Mutating a nanobody against a bacterial HNH endonuclease

Our target was a bacterial HNH endonuclease, or possibly one domain of it.

Target sequence: MAAWLYDKYPYIKSYLDKPKSLEELQRNVGKLEKGYEVHHIVEQTSAERDGYSREDIDAPDNLVRIPTLKHWEITGWYMAPRKDYSGLSPREYLRGKSWDVRRKVGLDALRKFEVLKP

Starting nanobody, 122 residues: QVQLQESGGGSVQAGGSLTLSCAASGYTYRAYFMGWFRQAPGKENEGVAAIFIRAGVTTYADSVKGRFTISRDNAKDTVYLRMNSLKPEDTAIYYCASVWTSVVTGEKSYYWGQGTQVTVSS

Folding the sequences together gives this model.
């Protein structure tokens, strides 16, 4: 693959990243790089809907930098009905749940999609 | 080695429709990801639509939601992008891309097509 083609494929290149530690993913939040974007461990749409503060949702402990296409993939996962959630989407399953439950689901998703180390 | 070949590009008047195809050849193993990206003159590559095999979902850029539909024919290893209600700002070179896992080694590889031009005139 020619090097100039890698400049056109940053999203595919980052999708192939090996899993990283939580510390690494969080350390990188302030670094701008094509193919990566900031992702909320506790999914912001469901948390905001249930009245969690913007301060808690956007706290550094809740942010990671992940590959853009992994963010797309996980977002889609949150929106689709799942057998593991009795036919609810993970986003609907989380309605009314505690921060800790939401965080566990978020970390499990990051592991499932090979972003976070097991 | 997998090769991807796009087709279906062309010129169309605003409001029109086109369907792009991406045929995979080589290994027949299922992809982790198959999707479409585009690059307009003077702009950066952007994701348009994707099928994520493991999550069992399709995802779209906000700018194309409701107008574009991505689908896959598993029997033919072909991915389609049906584009309706086309706008001049959809003018770009559209690239098919995929990520594959070898059934033998477990190694992941990515592949990128040569692109197909879509031009939408006012």
């Amino acid at each position: 693959m020619a090097a100039w083609l890698y400049d056109k494929y940053p999203y595919i290149k980052s999708y192939l990243d090996k899993p990283k530690s939580l510390e690494e993913l969080q350390r990188n939040v302030g670094k701008l790089e094509k193919g990566y974007e900031v992702h909320h461990i506790v999914e912001q749409t469901s948390a905001e809907r249930d009245g969690y503060s913007r301060e808690d949702i956007d706290a550094p402990d809740n942010l990671v930098r992940i590959p853009t296409l992994k963010h797309w993939e996980i977002t889609g996962w949150y929106m689709a009905p799942r057998k593991d959630y009795s036919g609810l989407s993970p986003r609907e399953y989380l309605r009314g749940k505690s921060w800790d439950v939401r965080r566990k689901v978020g970390l499990d998703a990051l592991r499932k999609f090979e972003v976070l180390k097991p | 080695q997998v090769q991807l070949q796009e087709s279906g590009g062309g010129s169309v008047q605003a409001g029109g429709s086109l369907t792009l195809s991406c045929a995979a050849s080589g290994y027949t193993y299922r992809a982790y990801f198959m999707g479409w990206f585009r690059q307009a003159p003077g702009k950066e590559n952007e994701g348009v639509a994707a099928i994520f095999i493991r999550a069992g979902v399709t995802t779209y850029a906000d700018s194309v939601k409701g107008r574009f539909t991505i689908s896959r024919d598993n029997a033919k290893d072909t991915v389609y992008l049906r584009m309706n209600s086309l706008k001049p700002e959809d003018t770009a070179i559209y690239y098919c891309a995929s990520v594959w896992t070898s059934v033998v080694t477990g190694e992941k590889s990515y592949y990128w097509g040569q692109g197909t031009q879509v031009t939408v005139s006012s």

Every structure and outcome here was computed, and none was tested at the bench. Residues are numbered sequentially along each chain, without an antibody numbering scheme.

The site was largely helical. On the target, Y11, I12, Y15 and L16 formed a hydrophobic patch, with Y9 in a nearby loop. A second stretch ran from L69 through W72 and E73 to G76, and R82, F113 and E114 added further contacts. The nanobody met this surface with all three CDRs and part of its framework. A script made each variant from the best design so far, which we will call the baseline.

1. We began with A50G and A55I in CDR2. The binder's A50 lay against the target's W72, while A55 touched F113 and hydrogen-bonded through its backbone to R82. This variant's affinity probably sank far below the baseline. It had no reliable pose, so we could not read its contacts. Glycine may have removed a useful methyl group, or branched isoleucine may have fitted poorly.

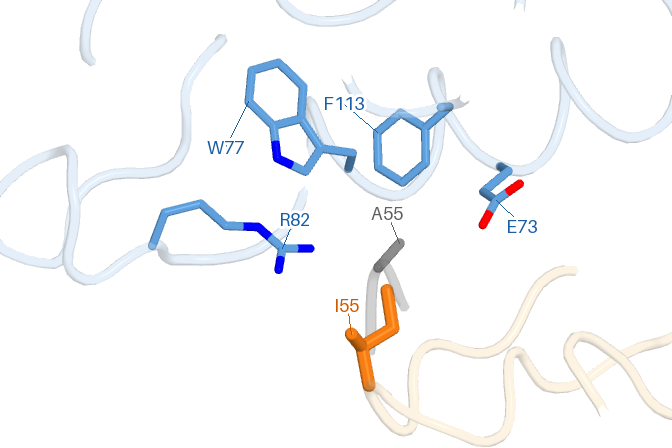
A55I near the target's E73, W77, R82 and F113, overlaid on the baseline pose, with the old side chain gray, the new one orange and target residues blue. Throughout, dashed lines are the polar contacts of just the one model drawn; the discussion ignores those that don't recur across predictions.

2. Next came F52I and R54K in CDR2, with Y110K in CDR3. F52 touched the target's Y15, L69, W72 and E73. R54 formed a salt bridge with E114 and sat near the like-charged K70, and Y110 covered Y6, I12 and L16. The binder bearing these mutations was predicted to stick far worse than the baseline. Its placement was uncertain. Losing two rings and putting a charge against hydrophobic residues were plausible costs.

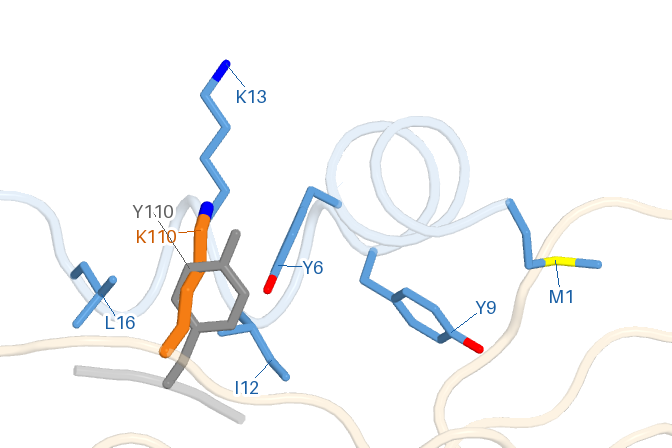
Y110K beside the target's Y6, Y9, I12 and L16.

3. This variant combined F33V in CDR1 with V57Q and T59Y in CDR2. F33 spanned the target's I12, Y15 and L69, V57 rested on G76, and T59 met W72. In silico, affinity declined steeply relative to the baseline. No dependable complex emerged. Valine may have been too short to replace the ring, or the larger residues may have crowded the target helix.

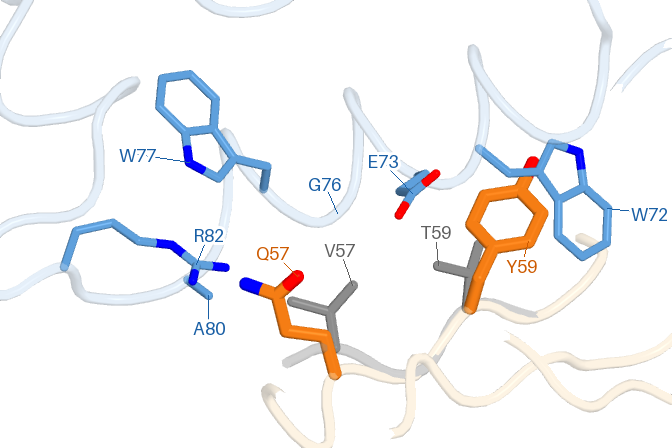
V57Q and T59Y near the target's W72, E73, G76 and W77, overlaid on the baseline pose.

4. T59D and Y110S changed the threonine against the target's W72 and the tyrosine over Y6, I12 and L16. Predicted affinity after these mutations stood far below that of the baseline. The pose was unresolved. Aspartate is costly to bury against a ring, and serine covers little hydrophobic surface, so either could have been responsible.

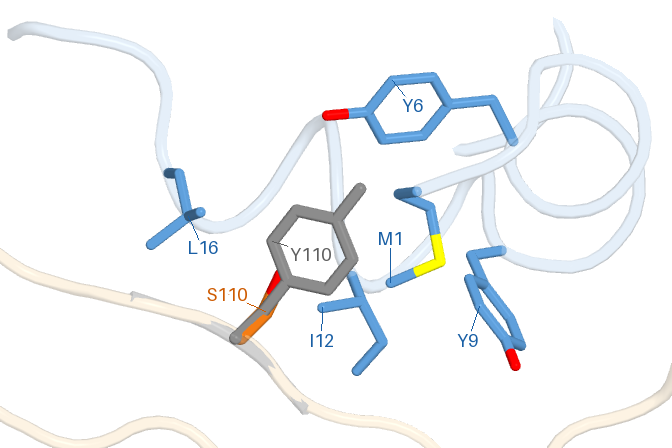
Y110S near the target's Y6, Y9, I12 and L16, overlaid on the baseline pose.

5. F52Q and V57D replaced the ring among the target's Y15, L69, W72 and E73 and the valine on G76. The variant's affinity probably fell well below the baseline. We had no trustworthy contacts to inspect. Both mutations put polar groups where nonpolar ones had packed, and the aspartate may also have been repelled by the target's E73.

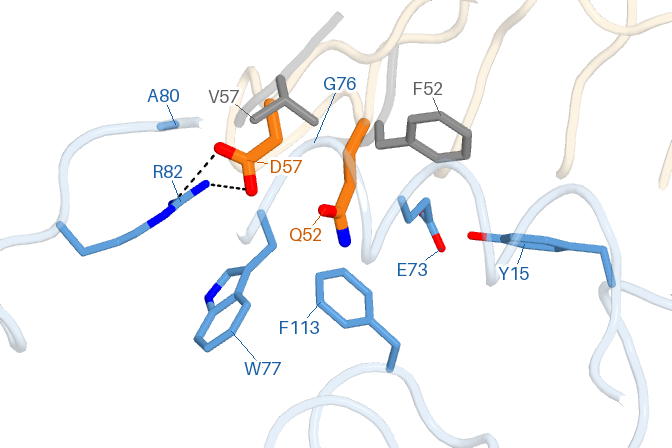
F52Q and V57D with the target's Y15, E73, G76 and W77.

6. F52I and V57I altered the same ring by the target's W72 and the same valine on G76, this time with hydrophobic replacements. The binder bearing them was expected to stick much less well than the baseline. It too lacked a credible pose. Hydrophobicity alone did not seem to suffice, so the flat shape of F52 or the compactness of V57 may have mattered.

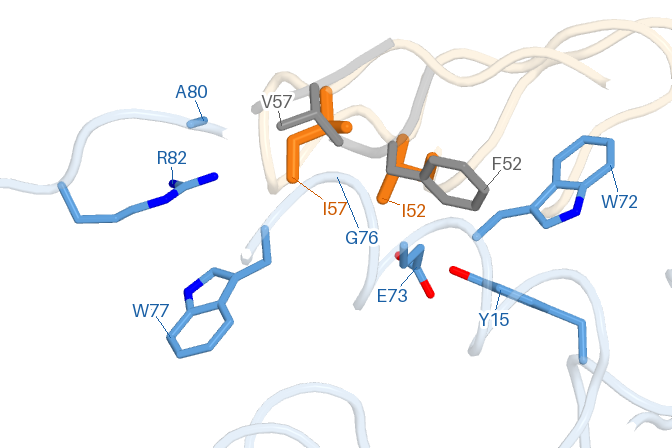
F52I and V57I with the target's Y15, W72, E73 and G76.

7. F33T and F52Y changed two rings that shared the target's Y15 and L69, with F33 also reaching I12 and F52 reaching W72 and E73. In silico, affinity dropped sharply from the baseline. The binder could not be placed with confidence. Threonine gave up much of the packing surface at 33, which could explain the loss whether or not the hydroxyl at 52 was tolerated.

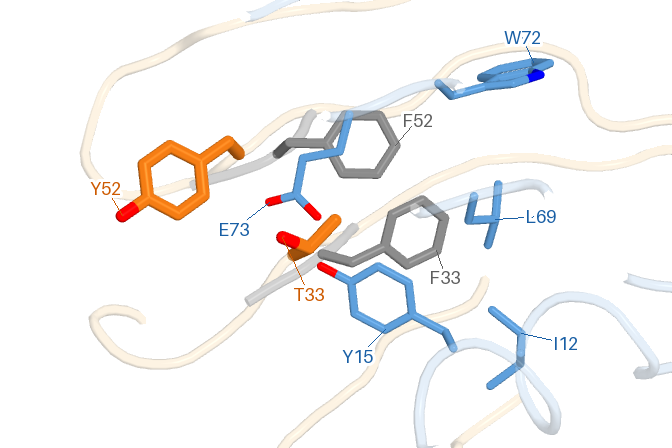
F52Y and F33T among the target's I12, Y15, L69, W72 and E73, overlaid on the baseline pose.

8. Then came Y32E in CDR1 and S109Y in CDR3. Y32 only grazed the target's Y15 and E114, and S109 had no lasting contact. Predicted affinity after the pair stood above that of the baseline, and both were carried forward. E32 brushed Y15 and Y109 brushed L16. Such light contacts did not explain the gain.

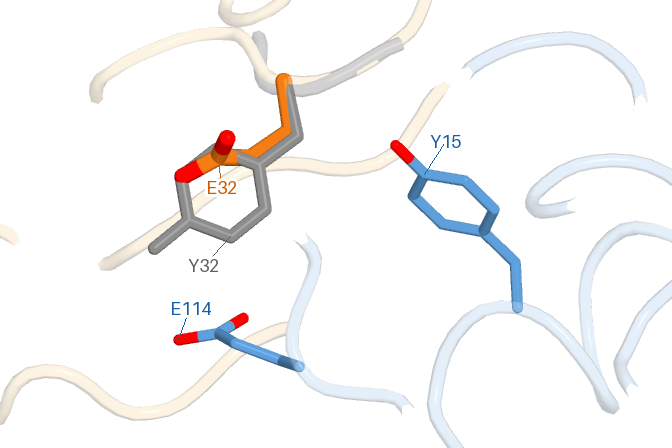
Y32E beside the target's Y15 and E114.

9. On this baseline we saw T59I and Y110W. T59 touched the target's W72, and Y110 touched Y6, I12 and L16. The variant's affinity probably sank far below the baseline. I59 still met W72, while W110 kept I12 and L16 but lost Y6, and the binder's A97 came away from I12. Either larger side chain might have disturbed the fit.

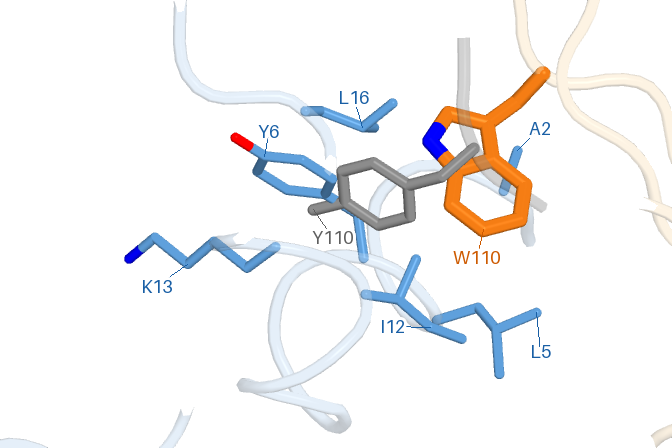
Y110W near the target's Y6, I12, K13 and L16.

10. Y110W now appeared with T101V, also in CDR3. Y110 lay on the target's Y6, I12 and L16, whereas T101 had no stable contact. The binder bearing this pair was predicted to stick better than the baseline, and took its place. W110 covered Y9, I12 and L16, and V101 stayed clear of the target. The binder's E32 gained a hydrogen bond to Y15 but approached the like-charged E114, and F52 left Y15. The broad indole plausibly suited the hydrophobic patch, though V101 may have helped indirectly. This also cast suspicion on T59I in the previous variant.

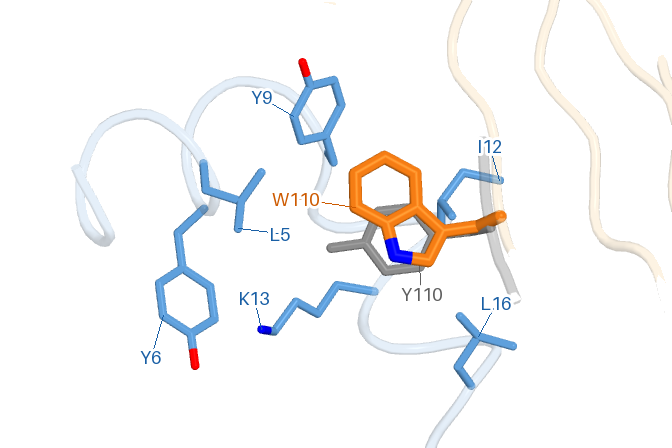
Y110W near the target's Y6, Y9, I12 and L16.

11. T59I was next paired with V99I in CDR3. T59 sat against the target's W72, and V99 against Y15 and L16. In silico, affinity declined greatly relative to the baseline. I59 kept W72 and I99 added I12, while the binder's F52 regained Y15 and F33 lost it. These contacts did not account for so large a drop. With T59I common to two heavy losses, the threonine's small size or hydroxyl seemed important.

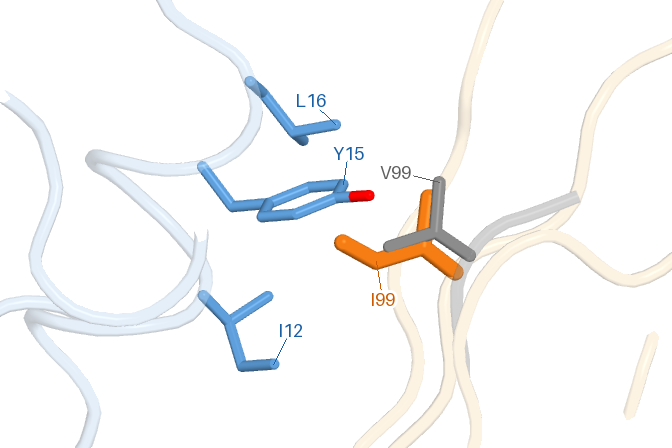
V99I beside the target's I12, Y15 and L16.

12. A55W and T59W put two large rings into CDR2. A55 touched the target's E73 and F113, with its backbone bonded to R82, and T59 touched W72. Modelled affinity after these mutations stood below that of the baseline. W55 kept the backbone bond and met W77, K112 and F113, W59 stayed on W72, and the binder's R54 moved away from K70. That looked favorable, so the contacts left the loss unexplained, although replacing T59 was again a suspect.

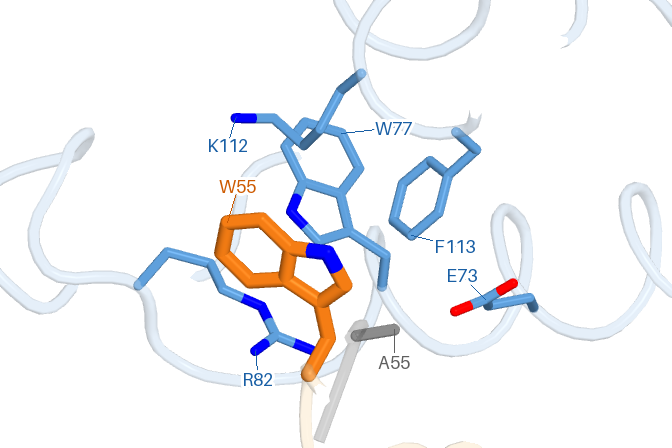
A55W among the target's E73, W77, R82, K112 and F113.

13. F33L and F52L exchanged two rings for leucines. F33 lay on the target's I12, Y15 and L69, and F52 on L69, W72 and E73. The variant's affinity probably ended up far beneath the baseline. No convincing pose was found. Leucine is hydrophobic but lacks a flat face, which suggested that at least one position needed a ring.

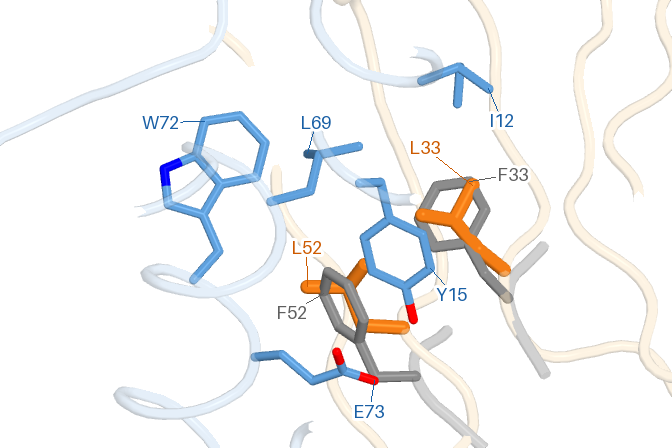
F52L and F33L with the target's I12, Y15, L69, W72 and E73.

14. R30D and F33Y in CDR1 came with I53P in CDR2. Only F33 had steady contacts, with the target's I12, Y15 and L69. The binder bearing all three was computed to stick better than the baseline, and all were kept. Y33 preserved those contacts, while D30 and P53 stayed off the target. The binder's R54 gained a hydrogen bond to Y15 and a salt bridge with E73, though F37 lost I12 and A55 lost E73. Proline may have set the loop so that the neighboring arginine reached these partners, but no mutation could be credited alone.

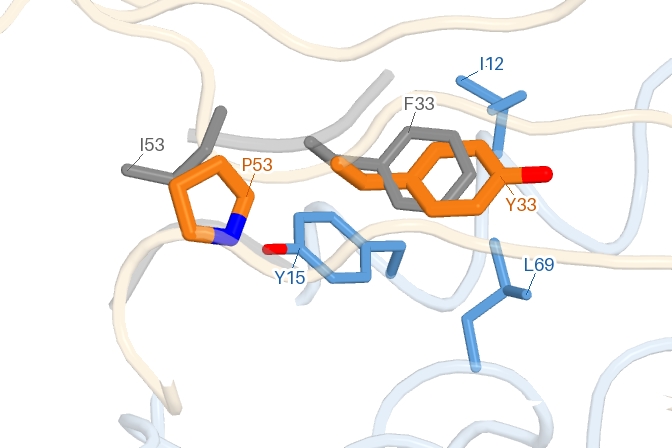
F33Y and I53P with the target's I12, Y15 and L69.

15. E32G and V57R followed. E32 lay on the target's Y15, close to the like-charged E114, and V57 rested on G76. In silico, affinity fell a long way from the baseline. G32 made a backbone hydrogen bond to Y15, and R57 touched W72 and G76 and bonded to the backbone of W72. However, the pose shifted. The binder's framework F37 traded Y11 and L69 for Y9 and I12, and N45 lost its backbone bond to Y11. A long arginine or a looser CDR1 may have unseated the binder.

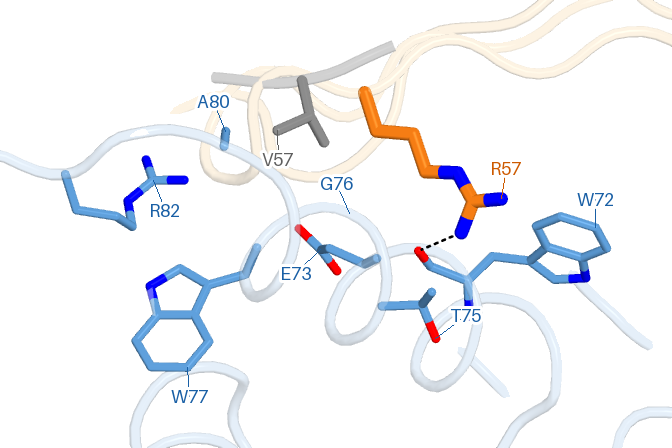
V57R near the target's W72, E73, G76 and W77.

16. Y33F and W110F changed the ring on the target's I12, Y15 and L69 and the ring on Y9, I12 and L16. Predicted affinity after the pair stood below that of the baseline. Both phenylalanines kept the same partners, and the binder's F37 regained I12, so the contacts gave no clear reason. The lost hydroxyl or the smaller ring at 110 may have mattered.

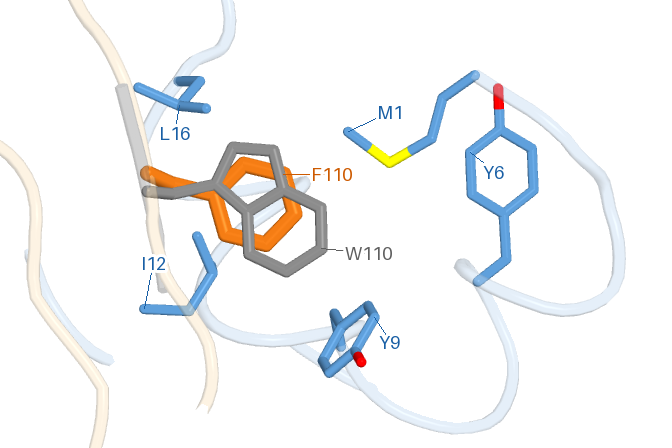
W110F near the target's Y6, Y9, I12 and L16.

The best design was variant 14, carrying R30D, Y32E, F33Y, I53P, T101V, S109Y and Y110W. It was predicted to bind far better than the starting nanobody, with a confidently modelled interface.

Final sequence: QVQLQESGGGSVQAGGSLTLSCAASGYTYDAEYMGWFRQAPGKENEGVAAIFPRAGVTTYADSVKGRFTISRDNAKDTVYLRMNSLKPEDTAIYYCASVWVSVVTGEKYWYWGQGTQVTVSS

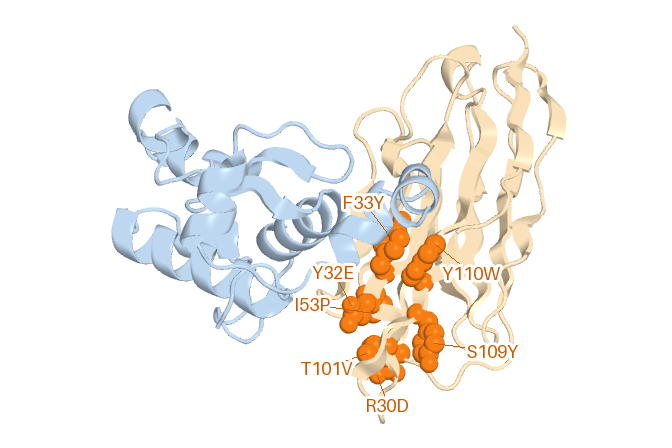
The final complex, with the target pale blue, the binder pale orange and side chains that differ from the start shown as orange spheres.

So what did this target want from a binder? Mutations always came in groups, so preferences at single positions remained inferences. The predictions favored broad rings on the target's Y9, I12, Y15, L16 and L69, especially tyrosine at binder position 33 and tryptophan at 110, supported by V99 and the framework's F37 and W112. Along the target helix bearing W72 and G76, they favored keeping phenylalanine at 52 and compact residues at 50, 57 and 59, namely alanine, valine and threonine.

Polar contacts completed the favored interface. The binder's R54 reached Y15, E73 and E114, K108 paired with E114, and the backbones of A55 and N45 bonded to R82 and Y11. Every predicted gain included mutations at positions with little or no target contact, so these were worth exploring.

The predictions argued against nonaromatic residues at 33, 52 and 110, and against replacing V57 or T59, since every variant that did so lost ground. They also warned against judging a mutation by the contacts it added, because those could accompany a weaker modelled interface.